Mutations in a minibinder designed against a Thermoprotei nucleotidyltransferase

Target, a nucleotidyltransferase from Thermoprotei: MPSAKALAKVLDLLGREGLSGVLIGSTSLQLAAGMQRFDGDVDLFVTSTSVLANLGIVEEFVRRHGCLLGSTWVGTPSITCYVDGEEVMVDLYENMHDFYVPAEILEDSVEYEVQGVRVRTIRPEDYLVLKAVSSAMEDPDLVESLKEFLRSRRLKLNKRLIESRLQLFEDPQVIMRRLSELVK

Starting binder: SIRERRRELKRQLRATWKAERRFLKAVRGKPPYTPEARAELEAFQAAILALLEALFALDREEQ

The predicted pose of the binder on its target:
């Protein structure tokens, strides 16, 4: 479970070495909630380059910093680094046939200062929209955990923003149905 | 058919990725990482990239 310090250090190194972008996973929600420790893998949508077209950048980073190189479920790289006694796993993403993040979501990202490092994430609303587009929202345990997280952290969601984002996808009514318990 | 070939490639990708994840779980969290662990992960990465390239090639055929 990486600390804010370890997360920031790895993201800073990645960015300096040509692998910068926008966080799109649960870390985005946790940063919006003001958390200082993060659950699970860090999901980075790389905007600085095409990761698959420039695998050499990732390979050199892994070699230089003594990390492990693995893969995400869509075949893009995953990097596991050990920094200051902490393991940080960063999954790298880009748009491809089976994985799509609209440019509007990436452009309307939020910036945080985390241990002196500038970190951009998608908005909480956009995290939920992307989760609802995926099959992840079919898991009732995830839905209940997200409900409790939003309530306990008093995260206020812009429902009109969510509605406008749904129009970026093929089946907006299906997506809204999946979100209905979270966005009342 | 193209659709059938695509489904099979996706199945192989998922299976290979799951095998890689099991291996990664066994070796991560214990630095320094050994050359043997790196070589095995590189073999998984190569297999996954080959499957991904096959999927991209199939997409190009469909166009």
């Amino acid at each position: 479970m990486p600390s804010a310090k370890a997360l920031a250090k790895v993201l800073d190194l990645l960015g300096r070495e040509g692998l910068s972008g926008v966080l799109i996973g649960s870390t985005s929600l946790q940063l919006a909630a003001g958390m200082q420790r993060f659950d699970g893998d860090v999901d980075l949508f790389v905007t600085s380059t095409s990761v698959l077209a420039n695998l050499g950048i990732v390979e050199e980073f892994v070699r230089r910093h003594g990390c492990l190189l693995g893969s995400t479920w869509v075949g893009t790289p995953s990097i596991t680094c050990y920094v200051d006694g902490e393991e940080v796993m960063v999954d790298l993403y880009e748009n491809m046939h089976d994985f799509y993040v609209p440019a509007e979501i990436l452009e309307d990202s939020v910036e945080y200062e985390v241990q002196g490092v500038r970190v951009r994430t998608i908005r909480p609303e956009d995290y939920l929209v992307l989760k609802a587009v995926s099959s992840a929202m079919e898991d009732p345990d995830l839905v209940e955990s997200l409900k409790e997280f939003l309530r306990s952290r008093r995260l206020k969601l812009n429902k009109r923003l969510i509605e406008s984002r749904l129009q970026l996808f093929e089946d907006p009514q299906v997506i809204m149905r999946r979100l209905s318990e979270l966005v009342k | 058919s193209i659709r059938e070939r695509r489904r099979e490639l996706k199945r192989q990708l998922r299976a290979t990725w799951k095998a890689e994840r099991r291996f990664l779980k066994a070796v991560r969290g214990k630095p320094p990482y050994t050359p043997e662990a790196r070589a095995e992960l590189e073999a998984f990465q190569a297999a996954i990239l080959a499957l991904l390239e096959a999927l991209f090639a199939l997409d190009r055929e469909e166009q």

None of these binders has been made or assayed, so all structures and effects on binding are predictions.

1. L13I in the binder's first helix and G29H in its loop leave predicted binding essentially unchanged. Leu13 only grazes the target, as does its isomer Ile13. His29 lies loosely against target Tyr82 and Glu87, without Gly29's backbone hydrogen bond to Glu87. Binder Tyr33 also loses its hydrogen bond to Glu87, while binder Asp59 gains one to target His97, so losses and gains may cancel. The starting design remains the template, the best design so far, on which the next trial is built.

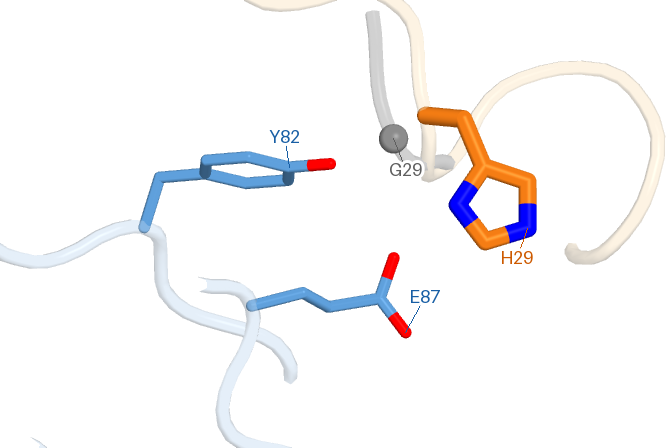
G29H beside target Tyr82 and Glu87, with the old side chain in gray, the new one in orange and target residues in blue. These views use one predicted model apiece and draw its polar contacts as dashes; the description keeps to bonds found in a majority of the models.

2. R6A in the first helix and F56L in the second are predicted to diminish binding. Arg6 packs against and hydrogen-bonds to target His97, and Phe56 rests on target Leu52 and Met96. Neither smaller replacement holds a steady contact, and the binder sits differently, perhaps because this end of the interface has lost its support. The template is unchanged.

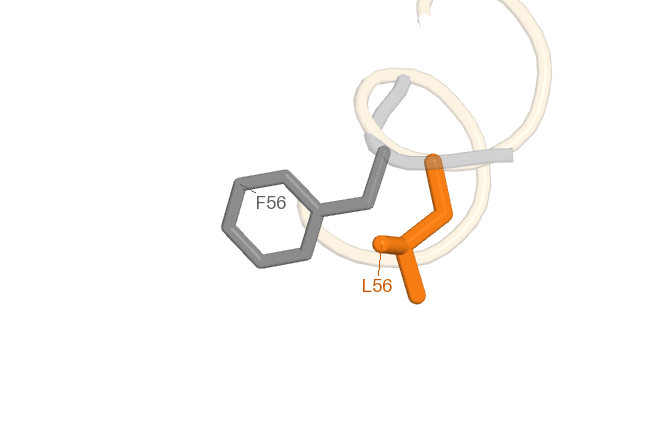
F56L, with the old binder superimposed on the new pose and no target residue near enough to draw.

3. R21K in the first helix and L51V in the second are predicted to boost binding. Lys21 gives up Arg21's salt bridge with target Asp41, and position 51 has no steady target contact as either leucine or valine. The contacts do not explain the gain, though the salt bridge appears dispensable. Both mutations enter the template.

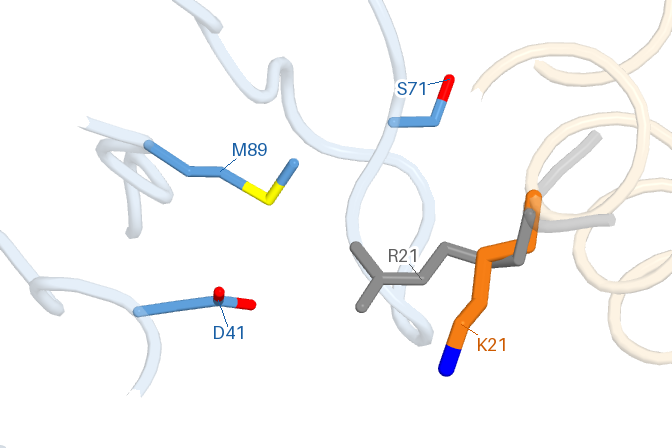
R21K near target Asp41, Ser71 and Met89.

4. With R28A in the loop and I48V in the second helix, the design is predicted to lose much of its binding. In the template, Arg28 lies against target Glu87 and Met89 and forms a salt bridge with Glu87, while Ile48 covers target Gly75. The variant cannot be placed reliably on the target. Alanine's lack of charge and valine's shorter reach could each contribute, and neither mutation is kept.

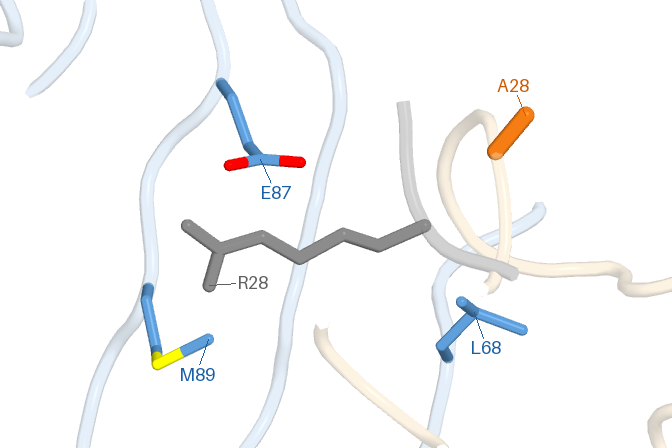
R28A near target Leu68, Glu87 and Met89, with the variant superimposed on the earlier pose.

5. The loop mutation K30E, paired with D59N in the second helix, is predicted to diminish binding sharply. Lys30 leans on target Tyr82, and Asp59 touches and hydrogen-bonds to target His97. The variant has no dependable binding geometry. Glu30 may be repelled by target Glu87, which the loop engages, or neutral Asn59 may be a poorer partner for histidine. The template stands.

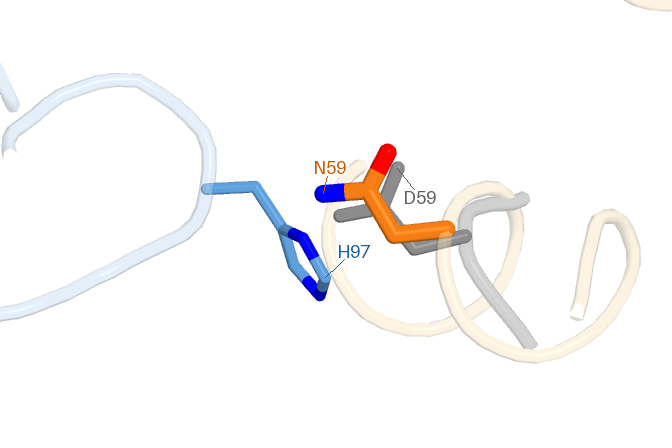
D59N beside target His97, with the variant superimposed on the earlier pose.

6. A large drop in binding is predicted for L24I in the first helix with R28Q in the loop. Leu24 makes a hydrophobic contact with target Leu68, and isoleucine branches closer to the backbone, which may spoil that fit. Glutamine can donate hydrogen bonds but cannot reproduce Arg28's salt bridge with target Glu87. The variant's position is uncertain, and both mutations are discarded.

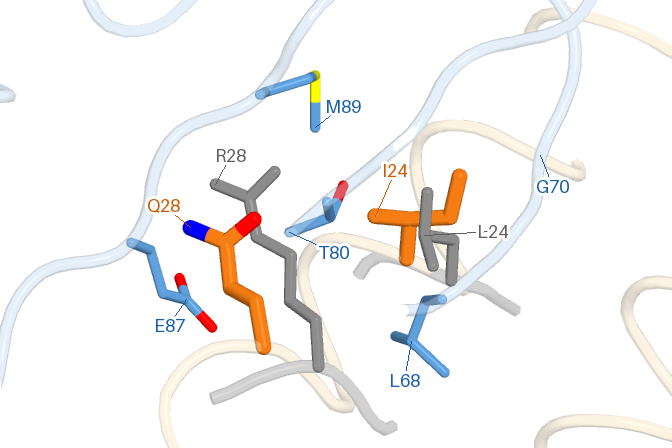
R28Q and L24I near target Leu68, Glu87 and Met89.

7. R38Y and Q45R, both in the second helix, are predicted to boost binding. Tyr38 trades Arg38's hydrogen bond to the backbone of target Cys67 for packing against target Leu68, a nonpolar partner that suits an aromatic ring. Where Gln45 rests only on target Leu69, the longer Arg45 lies along Leu69 and Gly70 and hydrogen-bonds to Ser71 and the backbone of Gly75. Binder Arg28 loses its contact with target Met89. Either mutation could account for the gain, and both join the template.

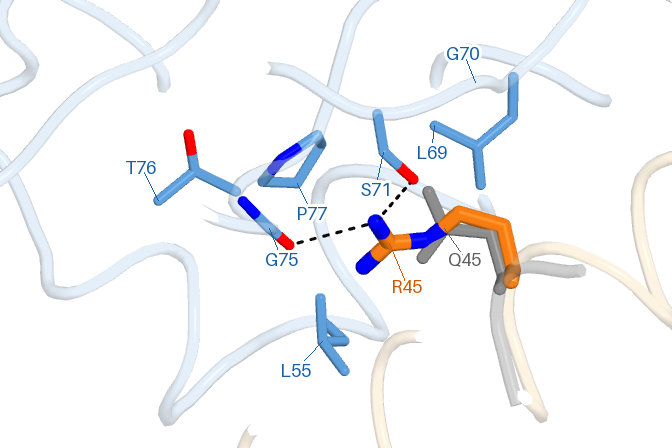
Q45R with target Leu69, Gly70, Ser71 and Gly75.

8. E20M and L24F, both in the first helix, are predicted to diminish binding greatly. Glu20 lies against target Gly70 and Ser71 and hydrogen-bonds to both the side chain and the backbone of Ser71. Methionine is a poor substitute for that carboxylate, and phenylalanine may be too bulky for Leu24's place beside target Leu68. No reliable complex emerges, and the template is retained.

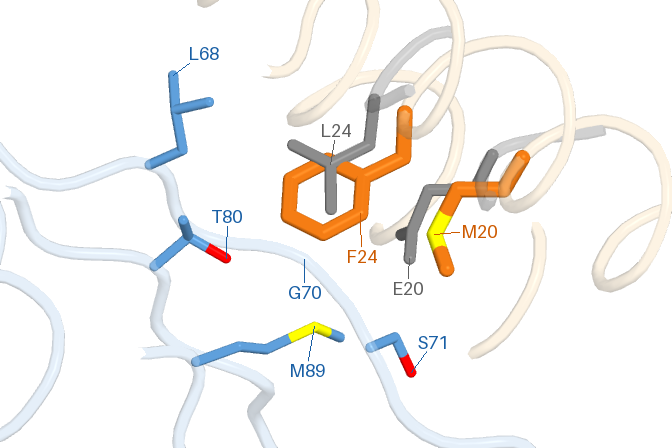
L24F and E20M near target Leu68, Gly70 and Ser71.

9. Combining L24V in the first helix with R45M in the second is predicted to diminish binding severely. Valine may be too short to meet target Leu68 as Leu24 does. Methionine keeps much of Arg45's length but cannot donate its hydrogen bonds to target Ser71 and Gly75. These explanations are tentative because the variant has no well-defined position, and it is set aside.

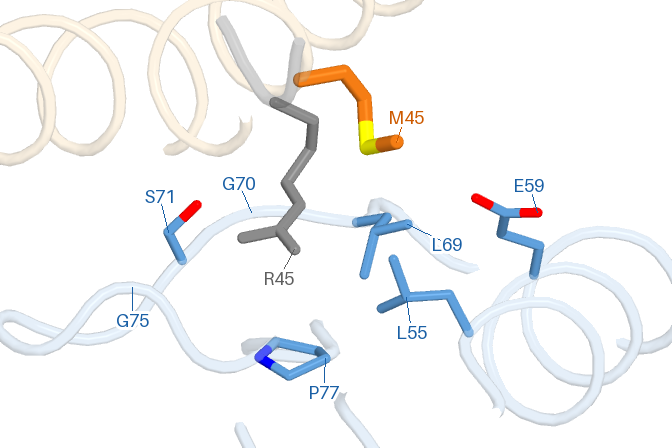
R45M near target Leu69, Gly70, Ser71 and Gly75, with the variant superimposed on the earlier pose.

10. L24I in the first helix, now with Y33N in the loop, is predicted to diminish binding substantially. Ile24 merely brushes target Leu68, Gly70 and Thr80, whereas Asn33 still touches Leu68 as Tyr33 does. Binder Gly29, Pro31 and Tyr38 lose their contacts with target Glu87, Tyr82 and Leu68, respectively. The packing around the loop seems to loosen, which a new contact between binder Phe56 and target His97 does not offset. Neither mutation is adopted.

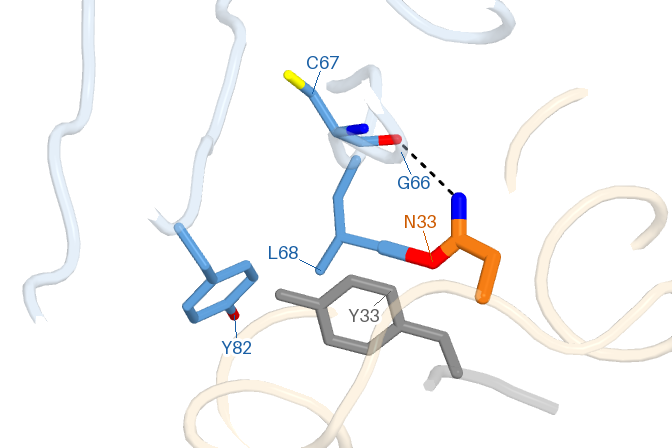
Y33N near target Gly66, Cys67, Leu68 and Tyr82.

11. For E20L in the first helix with Y38H in the second, predicted binding falls steeply. Leucine has no polar group to take over Glu20's hydrogen bonds to target Ser71, and histidine offers target Leu68 a smaller, more polar ring than Tyr38. The model finds no convincing placement, and the template stays.

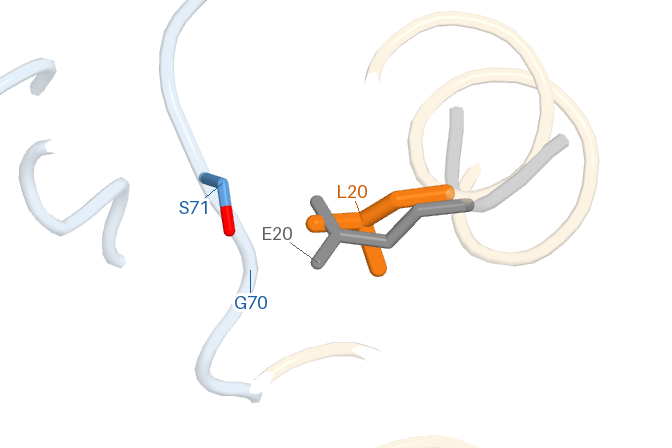
E20L beside target Gly70 and Ser71, with the variant superimposed on the earlier pose.

12. E20T in the first helix and L41I in the second are predicted to diminish binding by a wide margin. Threonine can hydrogen-bond, but it is uncharged and probably too short to engage target Ser71 as Glu20 does. Isoleucine also reshapes a side chain, Leu41, that packs against target Leu68. The complex is too uncertain to show new contacts, and the pair is dropped.

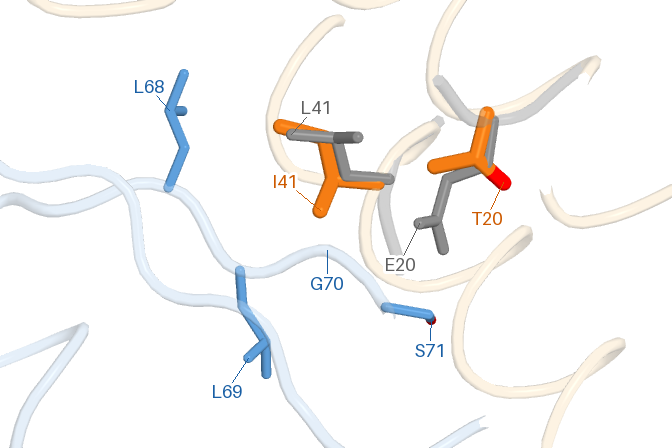
E20T and L41I near target Leu68, Gly70 and Ser71, with the variant superimposed on the earlier pose.

13. R28S in the loop and D59P in the second helix are predicted to diminish binding. Ser28 hydrogen-bonds to target Glu87, probably only a partial substitute for Arg28's salt bridge and packing. Pro59, a residue that tends to disrupt helices, lacks Asp59's contact with target His97, and binder Ile48 slips off target Ser71. The template carries on without either mutation.

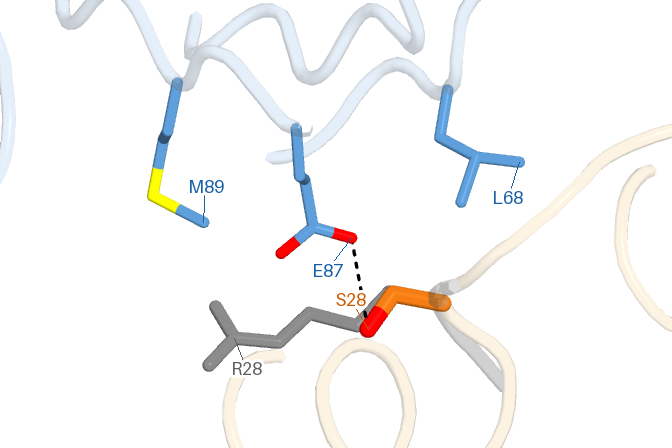
R28S near target Leu68, Glu87 and Met89.

14. Together, R28I in the loop and L52N in the second helix are predicted to diminish binding strongly. Ile28 packs against target Leu68, Thr80 and Glu87 but forms no salt bridge. Asn52 replaces binder Leu52's packing on target Gly75 with hydrogen bonds to the backbone of Val74 and Gly75. Binder Phe56 gains target His97, while binder Gly29 and Leu49 lose target Glu87 and Leu55. The new contacts apparently fail to replace the charge pair and hydrophobic packing, and the template is kept.

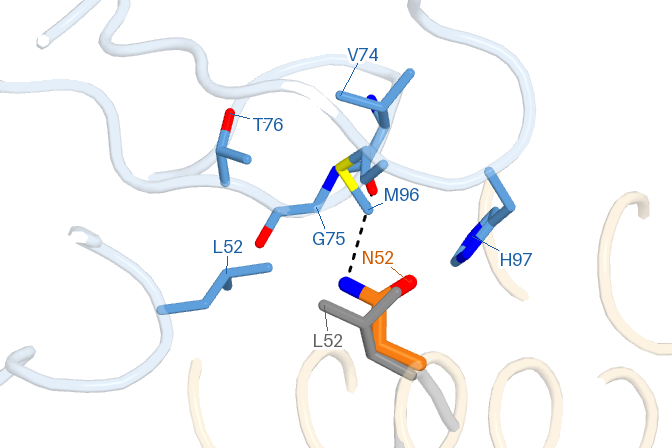
L52N near target Val74, Gly75 and Met96.

15. W17L in the first helix with R28Y in the loop brings a large predicted loss of binding. Trp17 spans target Ser71, Thr72 and Trp73 and hydrogen-bonds to the Ser71 backbone, whereas Leu17 keeps only the packing on Ser71 and Trp73. Tyr28 contacts target Tyr82 and Glu87 and hydrogen-bonds to the Glu87 backbone, but lacks Arg28's charge. Binder Lys21 gains a salt bridge with target Asp41, while binder Lys10 loses one with target Asp98. This rearranged interface does not replace the template.

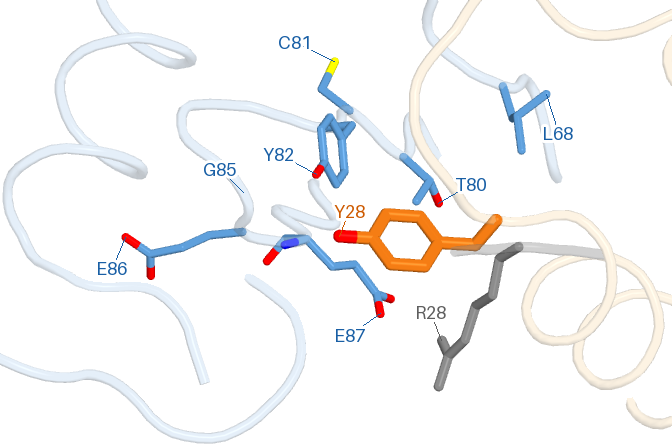
R28Y near target Leu68, Tyr82 and Glu87.

16. K10R and E20K, both in the first helix, are predicted to diminish binding considerably. Arginine could in principle preserve Lys10's salt bridge with target Asp98. Lysine, however, cannot accept the hydrogen bonds that Glu20 takes from target Ser71, making E20K the likelier cause. The variant has no trustworthy placement and is not kept.

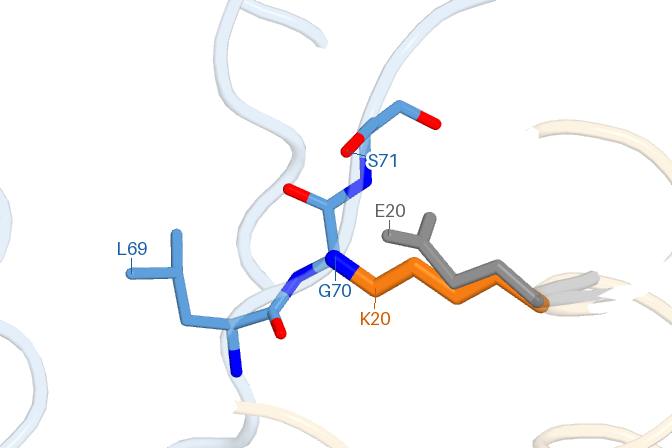
E20K near target Leu69, Gly70 and Ser71, with the variant superimposed on the earlier pose.

The best design comes from trial 7 and carries R21K, L51V, R38Y and Q45R. Its interface is modelled with confidence, and it is predicted to bind far better than the starting design.

Final binder: SIRERRRELKRQLRATWKAEKRFLKAVRGKPPYTPEAYAELEAFRAAILAVLEALFALDREEQ

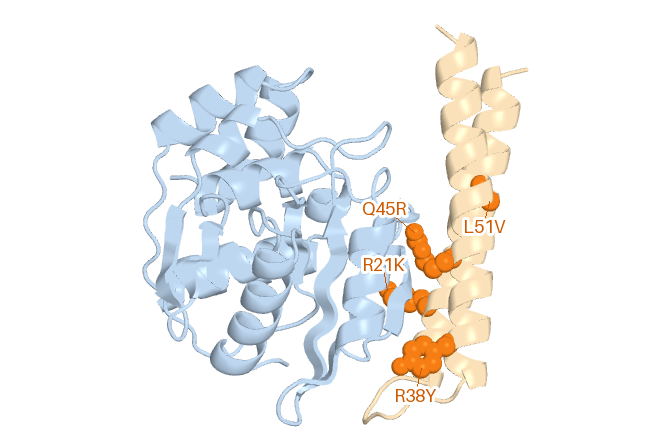
The final complex, with the target in pale blue, the binder in pale orange and side chains that differ from the start as orange spheres.

Because mutations come in pairs, preferences at single positions are inferences. At the target strand from Leu68 to Thr72, the predictions favor polar groups aimed at Ser71 beside hydrophobic packing on Leu68. Binder Glu20, Trp17 and Arg45 supply the hydrogen bonds to Ser71, and binder Leu24, Tyr33, Tyr38 and Leu41 surround Leu68. Every variant that replaces Glu20 or Leu24 fares much worse, even with isoleucine at position 24.

On one flank, the predictions favor a long, positive side chain at binder position 28 to pair with target Glu87, and all variants with a neutral residue there fall short. On the other, they favor nonpolar residues at binder positions 48, 49, 52 and 56 against target Gly75, Leu55 and Met96, with binder Lys10 and Asp59 meeting target Asp98 and His97. They disfavor shrinking these nonpolar side chains, removing the carboxylate at position 20, or giving up the salt bridge to target Glu87, even in exchange for additional contacts.